The target was an arsenate reductase from Flammeovirga, possibly just one domain of it: MTLSDENPMKTVFIYDSTSTSQVVLLAEVKTKTKVKTVVLNHSNLTVKLLNELVRKMQSGAACMLINENSPWYRCFSNDINEMSESVLIQTLTEYPSLLKTPIVVHEDEVLIDPTIEHIFDVYEDMYV

The starting binder was a nanobody of 112 residues: EVQLVESGGGLVQAGGSLRLSCVASGINISKSPLAWYRQPPGNERDWVATIMGTKTAYADSVKGRFTVSRDNAKNTLYLQMNSLEPEDTATYYCWDDRHRIWGQGTLVTVSS

Modelled complex:
Amino acid sequence: MTLSDENPMKTVFIYDSTSTSQVVLLAEVKTKTKVKTVVLNHSNLTVKLLNELVRKMQSGAACMLINENSPWYRCFSNDINEMSESVLIQTLTEYPSLLKTPIVVHEDEVLIDPTIEHIFDVYEDMYV
Amino acid sequence: EVQLVESGGGLVQAGGSLRLSCVASGINISKSPLAWYRQPPGNERDWVATIMGTKTAYADSVKGRFTVSRDNAKNTLYLQMNSLEPEDTATYYCWDDRHRIWGQGTLVTVSS
């Protein structure tokens, strides 16, 4: 799964389908614009996808993708601080629940855990 | 057909112990990150403990009293609960993060 190529909607919504709040947010976004969805799981979260995300982020740092509030993070907390960028990316592919979600990608803008207002303010051309 | 079934709950006096089991059927949990959650009466579901490979983690409120473990040959996740307090009263749920499924829950009541 990648962020680019073959996405005619130009907007990607990466989310945890077991989270009610994220499902509600996705539904709200879909009422205003067309989006390609990526459900958080082991097969969708690839090294290529994560590298594309990091490259598009202003920070350029994979550590900004880590959900430090996750119970899964508590198993890794000291280890994560010592991981190289490439090891951290690989770790996220193995344990997708470490990823902050939702993530909204439109062209070269990446929003991590945004509000609905922020999504529409940044992406004014999302109207169909 | 695919399910997680918790058992071992019941009524226990404060200071007592219980061992909860979560048996998986229709899936193999040996490679799964697994967790226990609990939902106290009238409250949201709270994280209790996680096991990932050989690594474990615990909520601060249960650390030192609860132990999570698993037996891959029996496809079963366990929670050993010692020194139980009335605040531990809740329905306990197991969660398989790889397969993204919840168990049905088992009620634990700790009387003072």

Numbering runs sequentially along each chain, without an antibody scheme. The site combined the target's helical residues H42, P71, W72, R74, C75, F76, E94, P96, S97 and L98 with D16, T18, L40, N41 and Y95 in loops. All structures and binding outcomes here were computed, not measured. Each variant was made from, and compared with, the best design up to that point, called the baseline.

D97G removed a CDR3 side chain that lay against the target's W72 and hydrogen-bonded to its S97. Predicted binding was sharply reduced. The binder could no longer be placed reliably, which suggested that the aspartate helped anchor it.

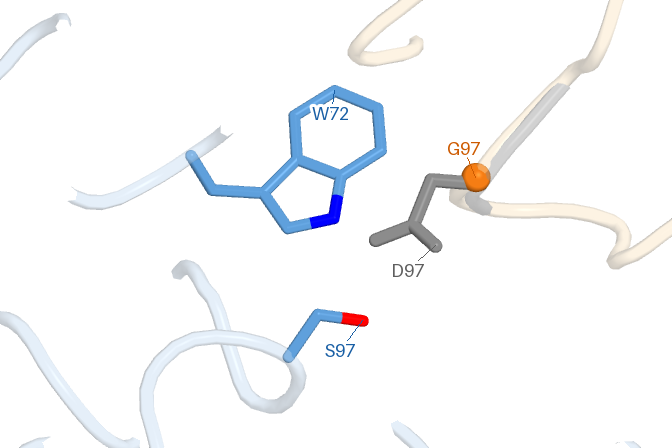
D97G laid onto the earlier design's pose beside W72 and S97, with the old side chain gray, the new one orange and target residues blue. These views use one predicted model apiece and draw its polar contacts as dashes; only those that persist from model to model count as bonds in the text.

D97M traded the same aspartate for a longer, nonpolar side chain. This was predicted to be very harmful, and the binder's position was again uncertain. Bulk apparently could not replace the carboxylate.

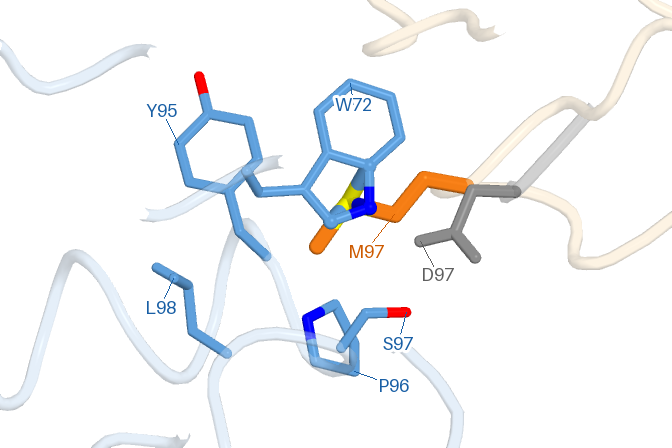
D97M with the target's W72, Y95, P96 and S97.

R100M replaced a CDR3 arginine that formed a salt bridge with the target's D16 and hydrogen bonds to its T18 and S97. The modelled interface improved greatly, making this the baseline. Methionine nestled against the target's D16, L40, N41, P96 and S97, while the binder's D97 gained hydrogen bonds to the target's W72 and S97 backbone. Some contacts with the target's W72 and C75 were lost elsewhere, but a flexible, nonpolar chain seemed to suit the patch around L40 and P96.

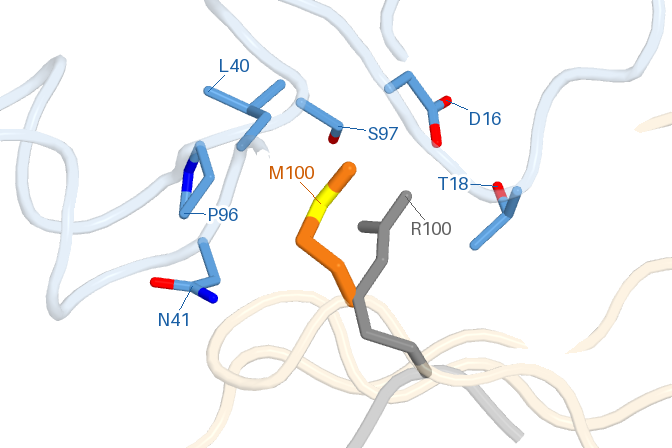
R100M among the target's D16, T18, L40, N41, P96 and S97.

D97E lengthened the acid bonded to the target's W72 and S97 by one carbon. The variant was a better predicted binder and became the baseline. Glutamate kept those hydrogen bonds and also touched the target's Y95 and P96, probably because its extra reach filled the space more fully.

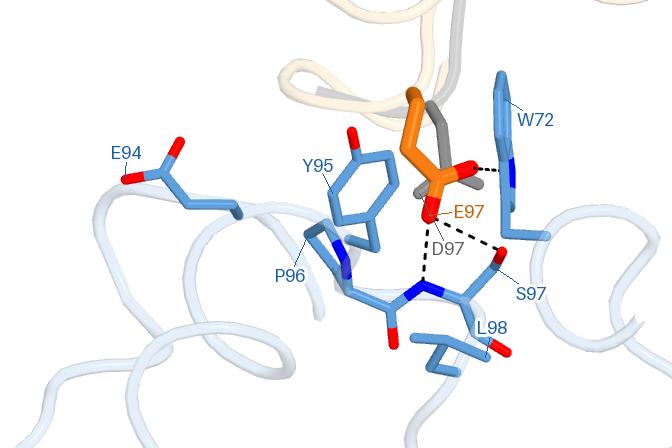
D97E with the target's W72, Y95, P96 and S97.

R98L altered a CDR3 residue that rested on the target's H42 and shared a backbone-to-backbone hydrogen bond with it. Predicted binding was reduced. Leucine preserved both interactions and also met the target's E94, so lost contacts were not the explanation. Arginine's positive charge may have been preferable near that acid.

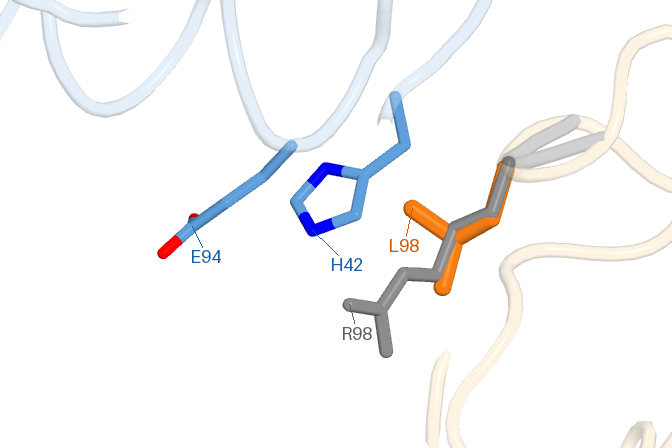
R98L beside the target's H42 and E94.

E97T put a short, branched alcohol in place of the glutamate spanning the target's W72 and Y95 to S97. The modelled interface deteriorated badly, leaving no dependable placement. A hydroxyl probably offered neither the reach nor the charge needed.

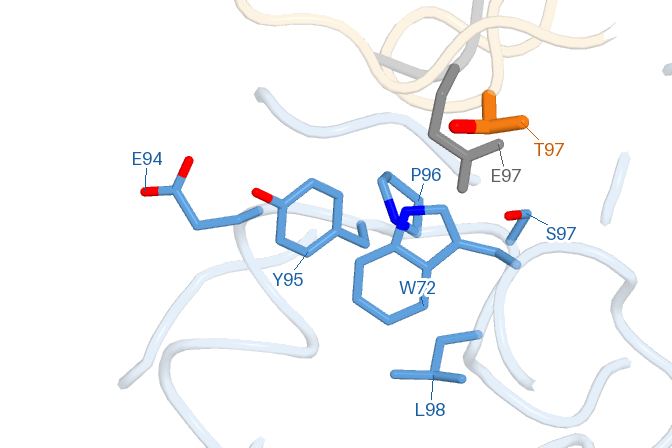
E97T with the target's W72 and E94 through L98.

T50Y enlarged a CDR2 residue that touched the target's W72. Predicted binding was essentially unchanged, and threonine stayed. The ring added contact with the target's C75, evidently fitting without bringing a net benefit.

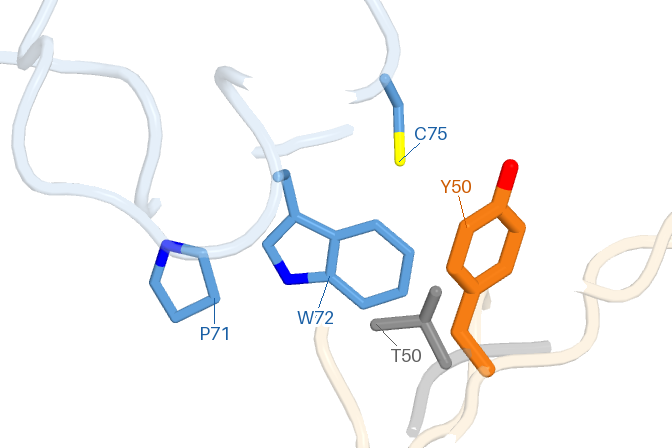
T50Y near the target's P71, W72 and C75.

R98I swapped the arginine on the target's H42 for a residue that branches close to the backbone. It was a much poorer predicted binder. Isoleucine only grazed H42, the backbone hydrogen bond disappeared, and the binder's M100 left the target's S97. Branching may have disturbed the loop, at a cost that a new hydrogen bond from the binder's W102 to the target's T18 did not offset.

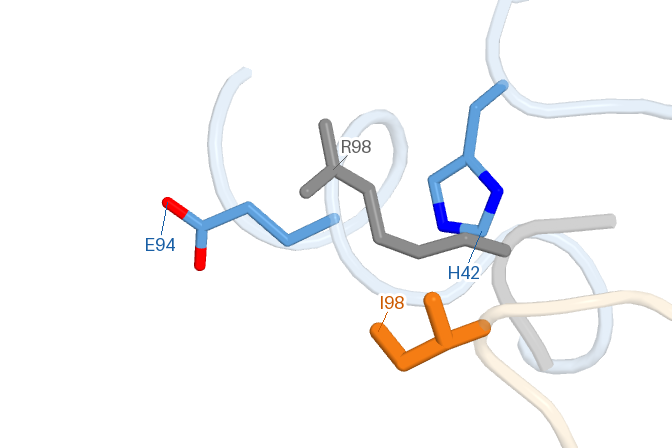
R98I beside the target's H42 and E94.

E97N gave the glutamate's place at the target's W72 and S97 to a shorter, neutral amide. Predicted binding was greatly reduced, with no trustworthy docking. Asparagine is about the size of the aspartate that had held a pose here, which pointed to the missing charge.

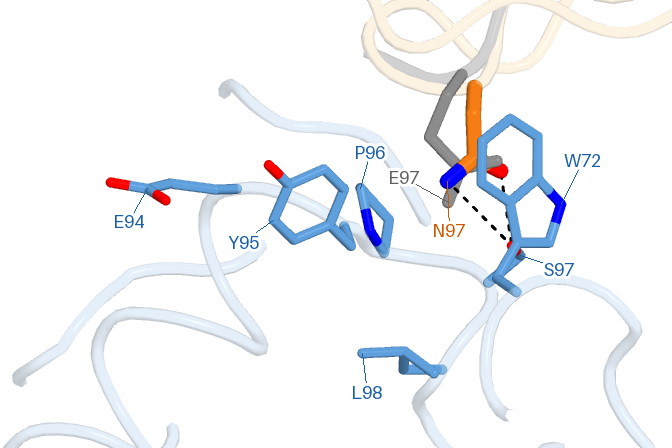
E97N with the target's W72 and E94 through L98.

W95Q removed a CDR3 tryptophan that had started against the target's W72 and by now lay on its T18. The mutation was predicted to be harmful. Glutamine made no lasting target contact, and the binder's M52 lost touch with the target's C75. The large ring may have both covered surface and braced the binder.

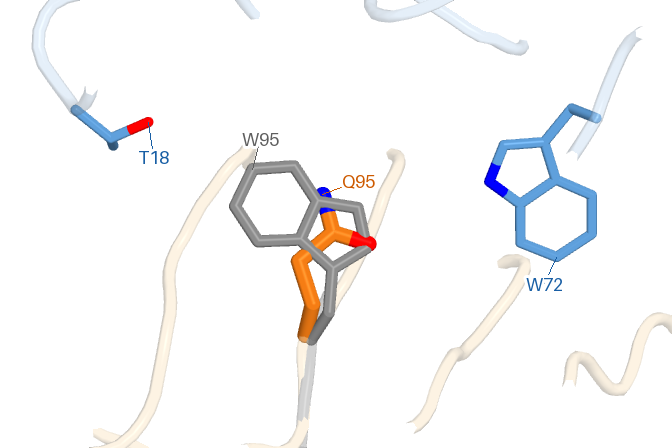
W95Q near the target's T18 and W72.

L34W enlarged a CDR1 residue that only brushed the target's W72. The modelled interface was neither better nor worse, so leucine remained. Tryptophan made equally faint contact, suggesting that this side chain contributed little to the interface.

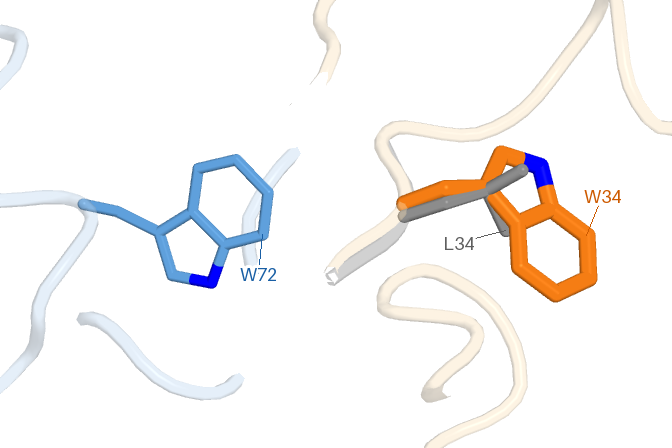
L34W and the target's W72.

I51G stripped away a CDR2 side chain with only marginal contact to the target's W72. This was predicted to be harmless, though it earned no place in the baseline. Glycine made no steady contact, and the binder's M52 left the target's C75 and Y95 while its K55 reached the target's F76. Those shifts may have roughly cancelled.

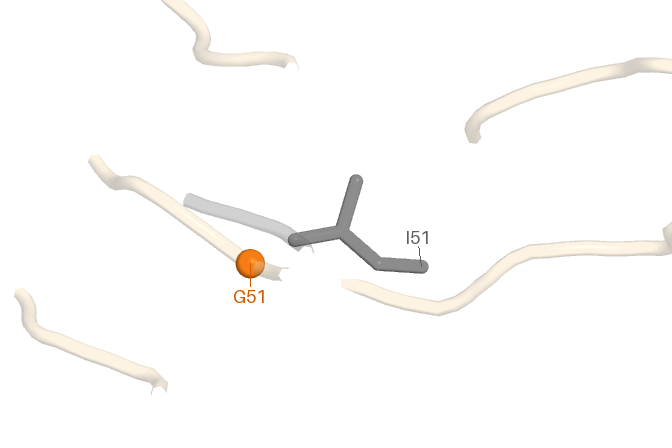
I51G, with no target residue close enough to draw.

R98Q substituted a neutral, polar side chain for the arginine against the target's H42. The modelled interface deteriorated severely. Glutamine retained a backbone hydrogen bond to H42 but no longer rested on it, and the binder's M52, W95 and M100 lost the target's W72, T18 and N41, respectively, despite some new contacts. All three replacements for arginine had given up length and charge, and either could have mattered.

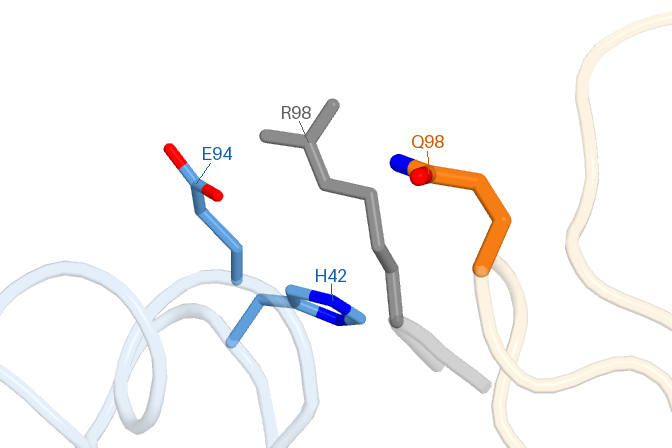
R98Q beside the target's H42 and E94.

E97I exchanged the glutamate bonded to the target's W72 and S97 for a branched hydrocarbon. The result was a far poorer predicted binder whose position could not be settled. Like every other uncharged residue tried here, isoleucine seemed unable to stand in for a carboxylate.

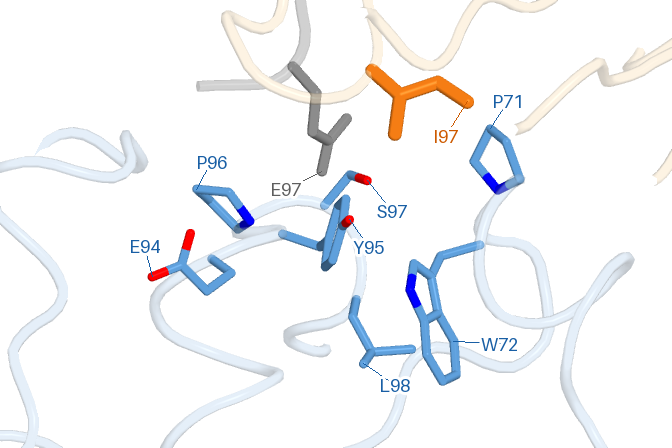
E97I with the target's P71, W72 and E94 through L98.

M52Y changed a CDR2 residue lying across the target's W72, C75 and Y95. Predicted binding stayed about level, and methionine was retained. Tyrosine touched only Y95 of these, and the contacts did not explain why that cost so little.

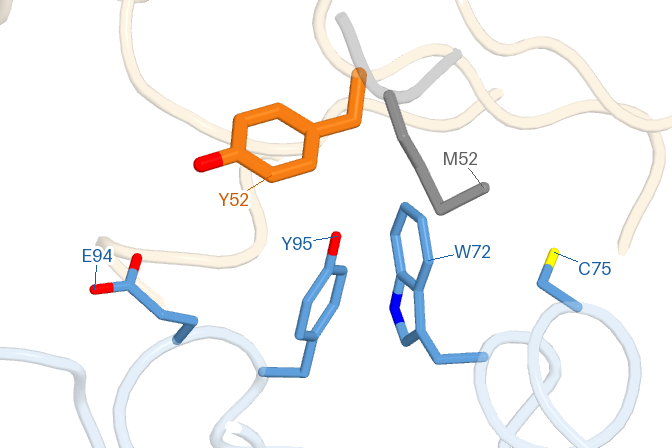
M52Y among the target's W72, C75, E94 and Y95.

P33K replaced a CDR1 proline set against the target's W72 and Y95. Predicted binding was reduced. Lysine kept both contacts and added a salt bridge to the target's E94, but the binder's W95 came away from the target's T18. Proline's compact, rigid ring may have been worth more than the new charge pair.

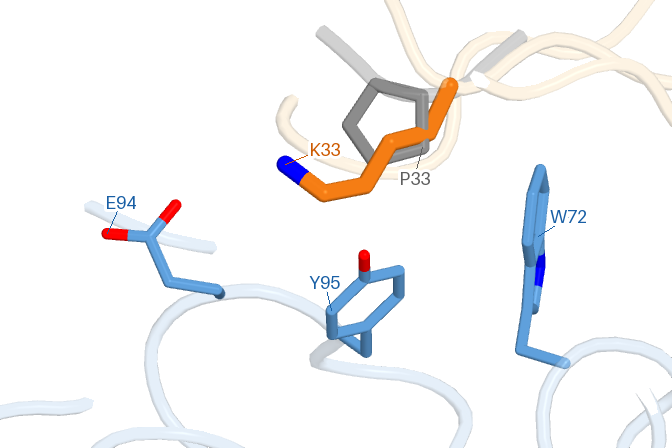
P33K with the target's W72, E94 and Y95.

H99Y altered a CDR3 residue that skimmed the target's N41. It made no real difference to predicted binding and was not adopted. Tyrosine leaned on the target's H42 instead, perhaps too peripherally to matter.

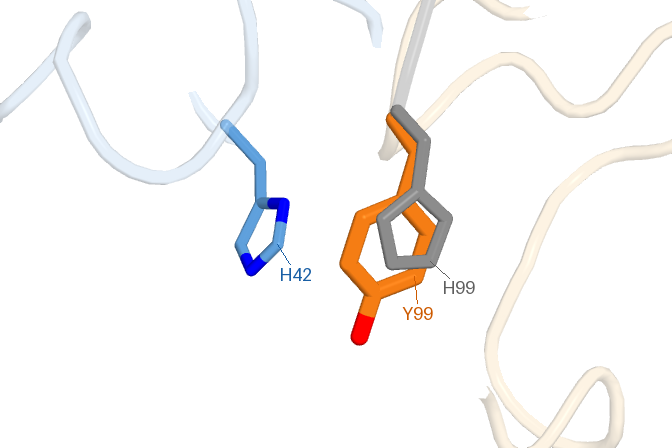
H99Y beside the target's H42.

T50I replaced the threonine touching the target's W72 with a similarly branched but wholly nonpolar residue. The mutation was predicted to be helpful and was kept. Isoleucine contacted the target's W72, C75 and F76. The binder's M52 shifted from the target's C75 to F76, its W47 reached C75, and its D46 formed a salt bridge with the target's R74. Since tyrosine had brought no gain, a compact hydrophobic shape probably mattered more than size.

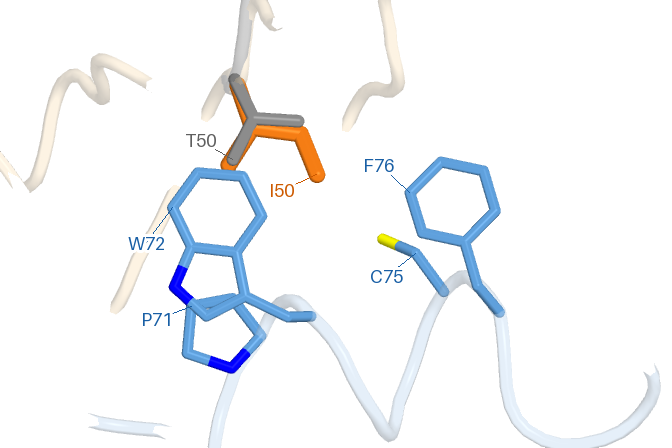
T50I among the target's P71, W72, C75 and F76.

The best design overall was T50I/D97E/R100M, a far better predicted binder than the start, with a confidently modelled interface: EVQLVESGGGLVQAGGSLRLSCVASGINISKSPLAWYRQPPGNERDWVAIIMGTKTAYADSVKGRFTVSRDNAKNTLYLQMNSLEPEDTATYYCWDERHMIWGQGTLVTVSS

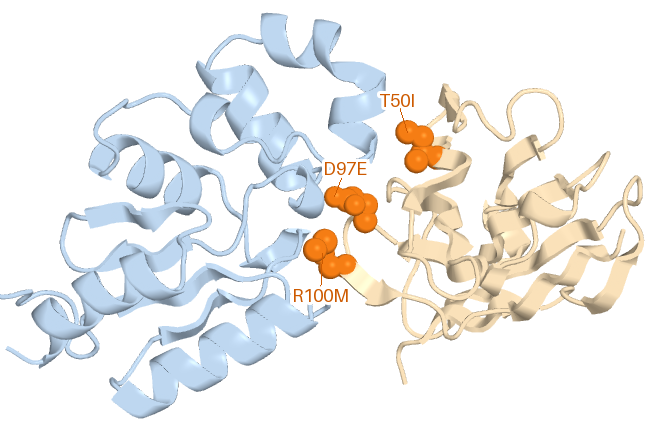
The final complex, with the target pale blue, the binder pale orange and side chains that differ from the start shown as orange spheres.

For this target, the predictions favored above all an acid at binder position 97, hydrogen-bonded to the target's W72 and S97, with glutamate ahead of aspartate. They favored methionine over arginine at 100, against the target's L40 and P96, and isoleucine at 50, against its W72, C75 and F76. They also favored keeping the binder's P33 on the target's W72 and Y95, its W95 on T18, and its R98 on H42. In the final model, that arginine also formed a salt bridge with the target's E94.

Binder positions 34, 51, 52 and 99 each tolerated the one mutation tried, without predicted gain. The changes to avoid were an uncharged residue at 97, a shorter, neutral one at 98, glutamine at 95 and lysine at 33. Salt bridges alone were a poor guide: predicted binding improved when one was given up at 100 and was reduced when one was added at 33.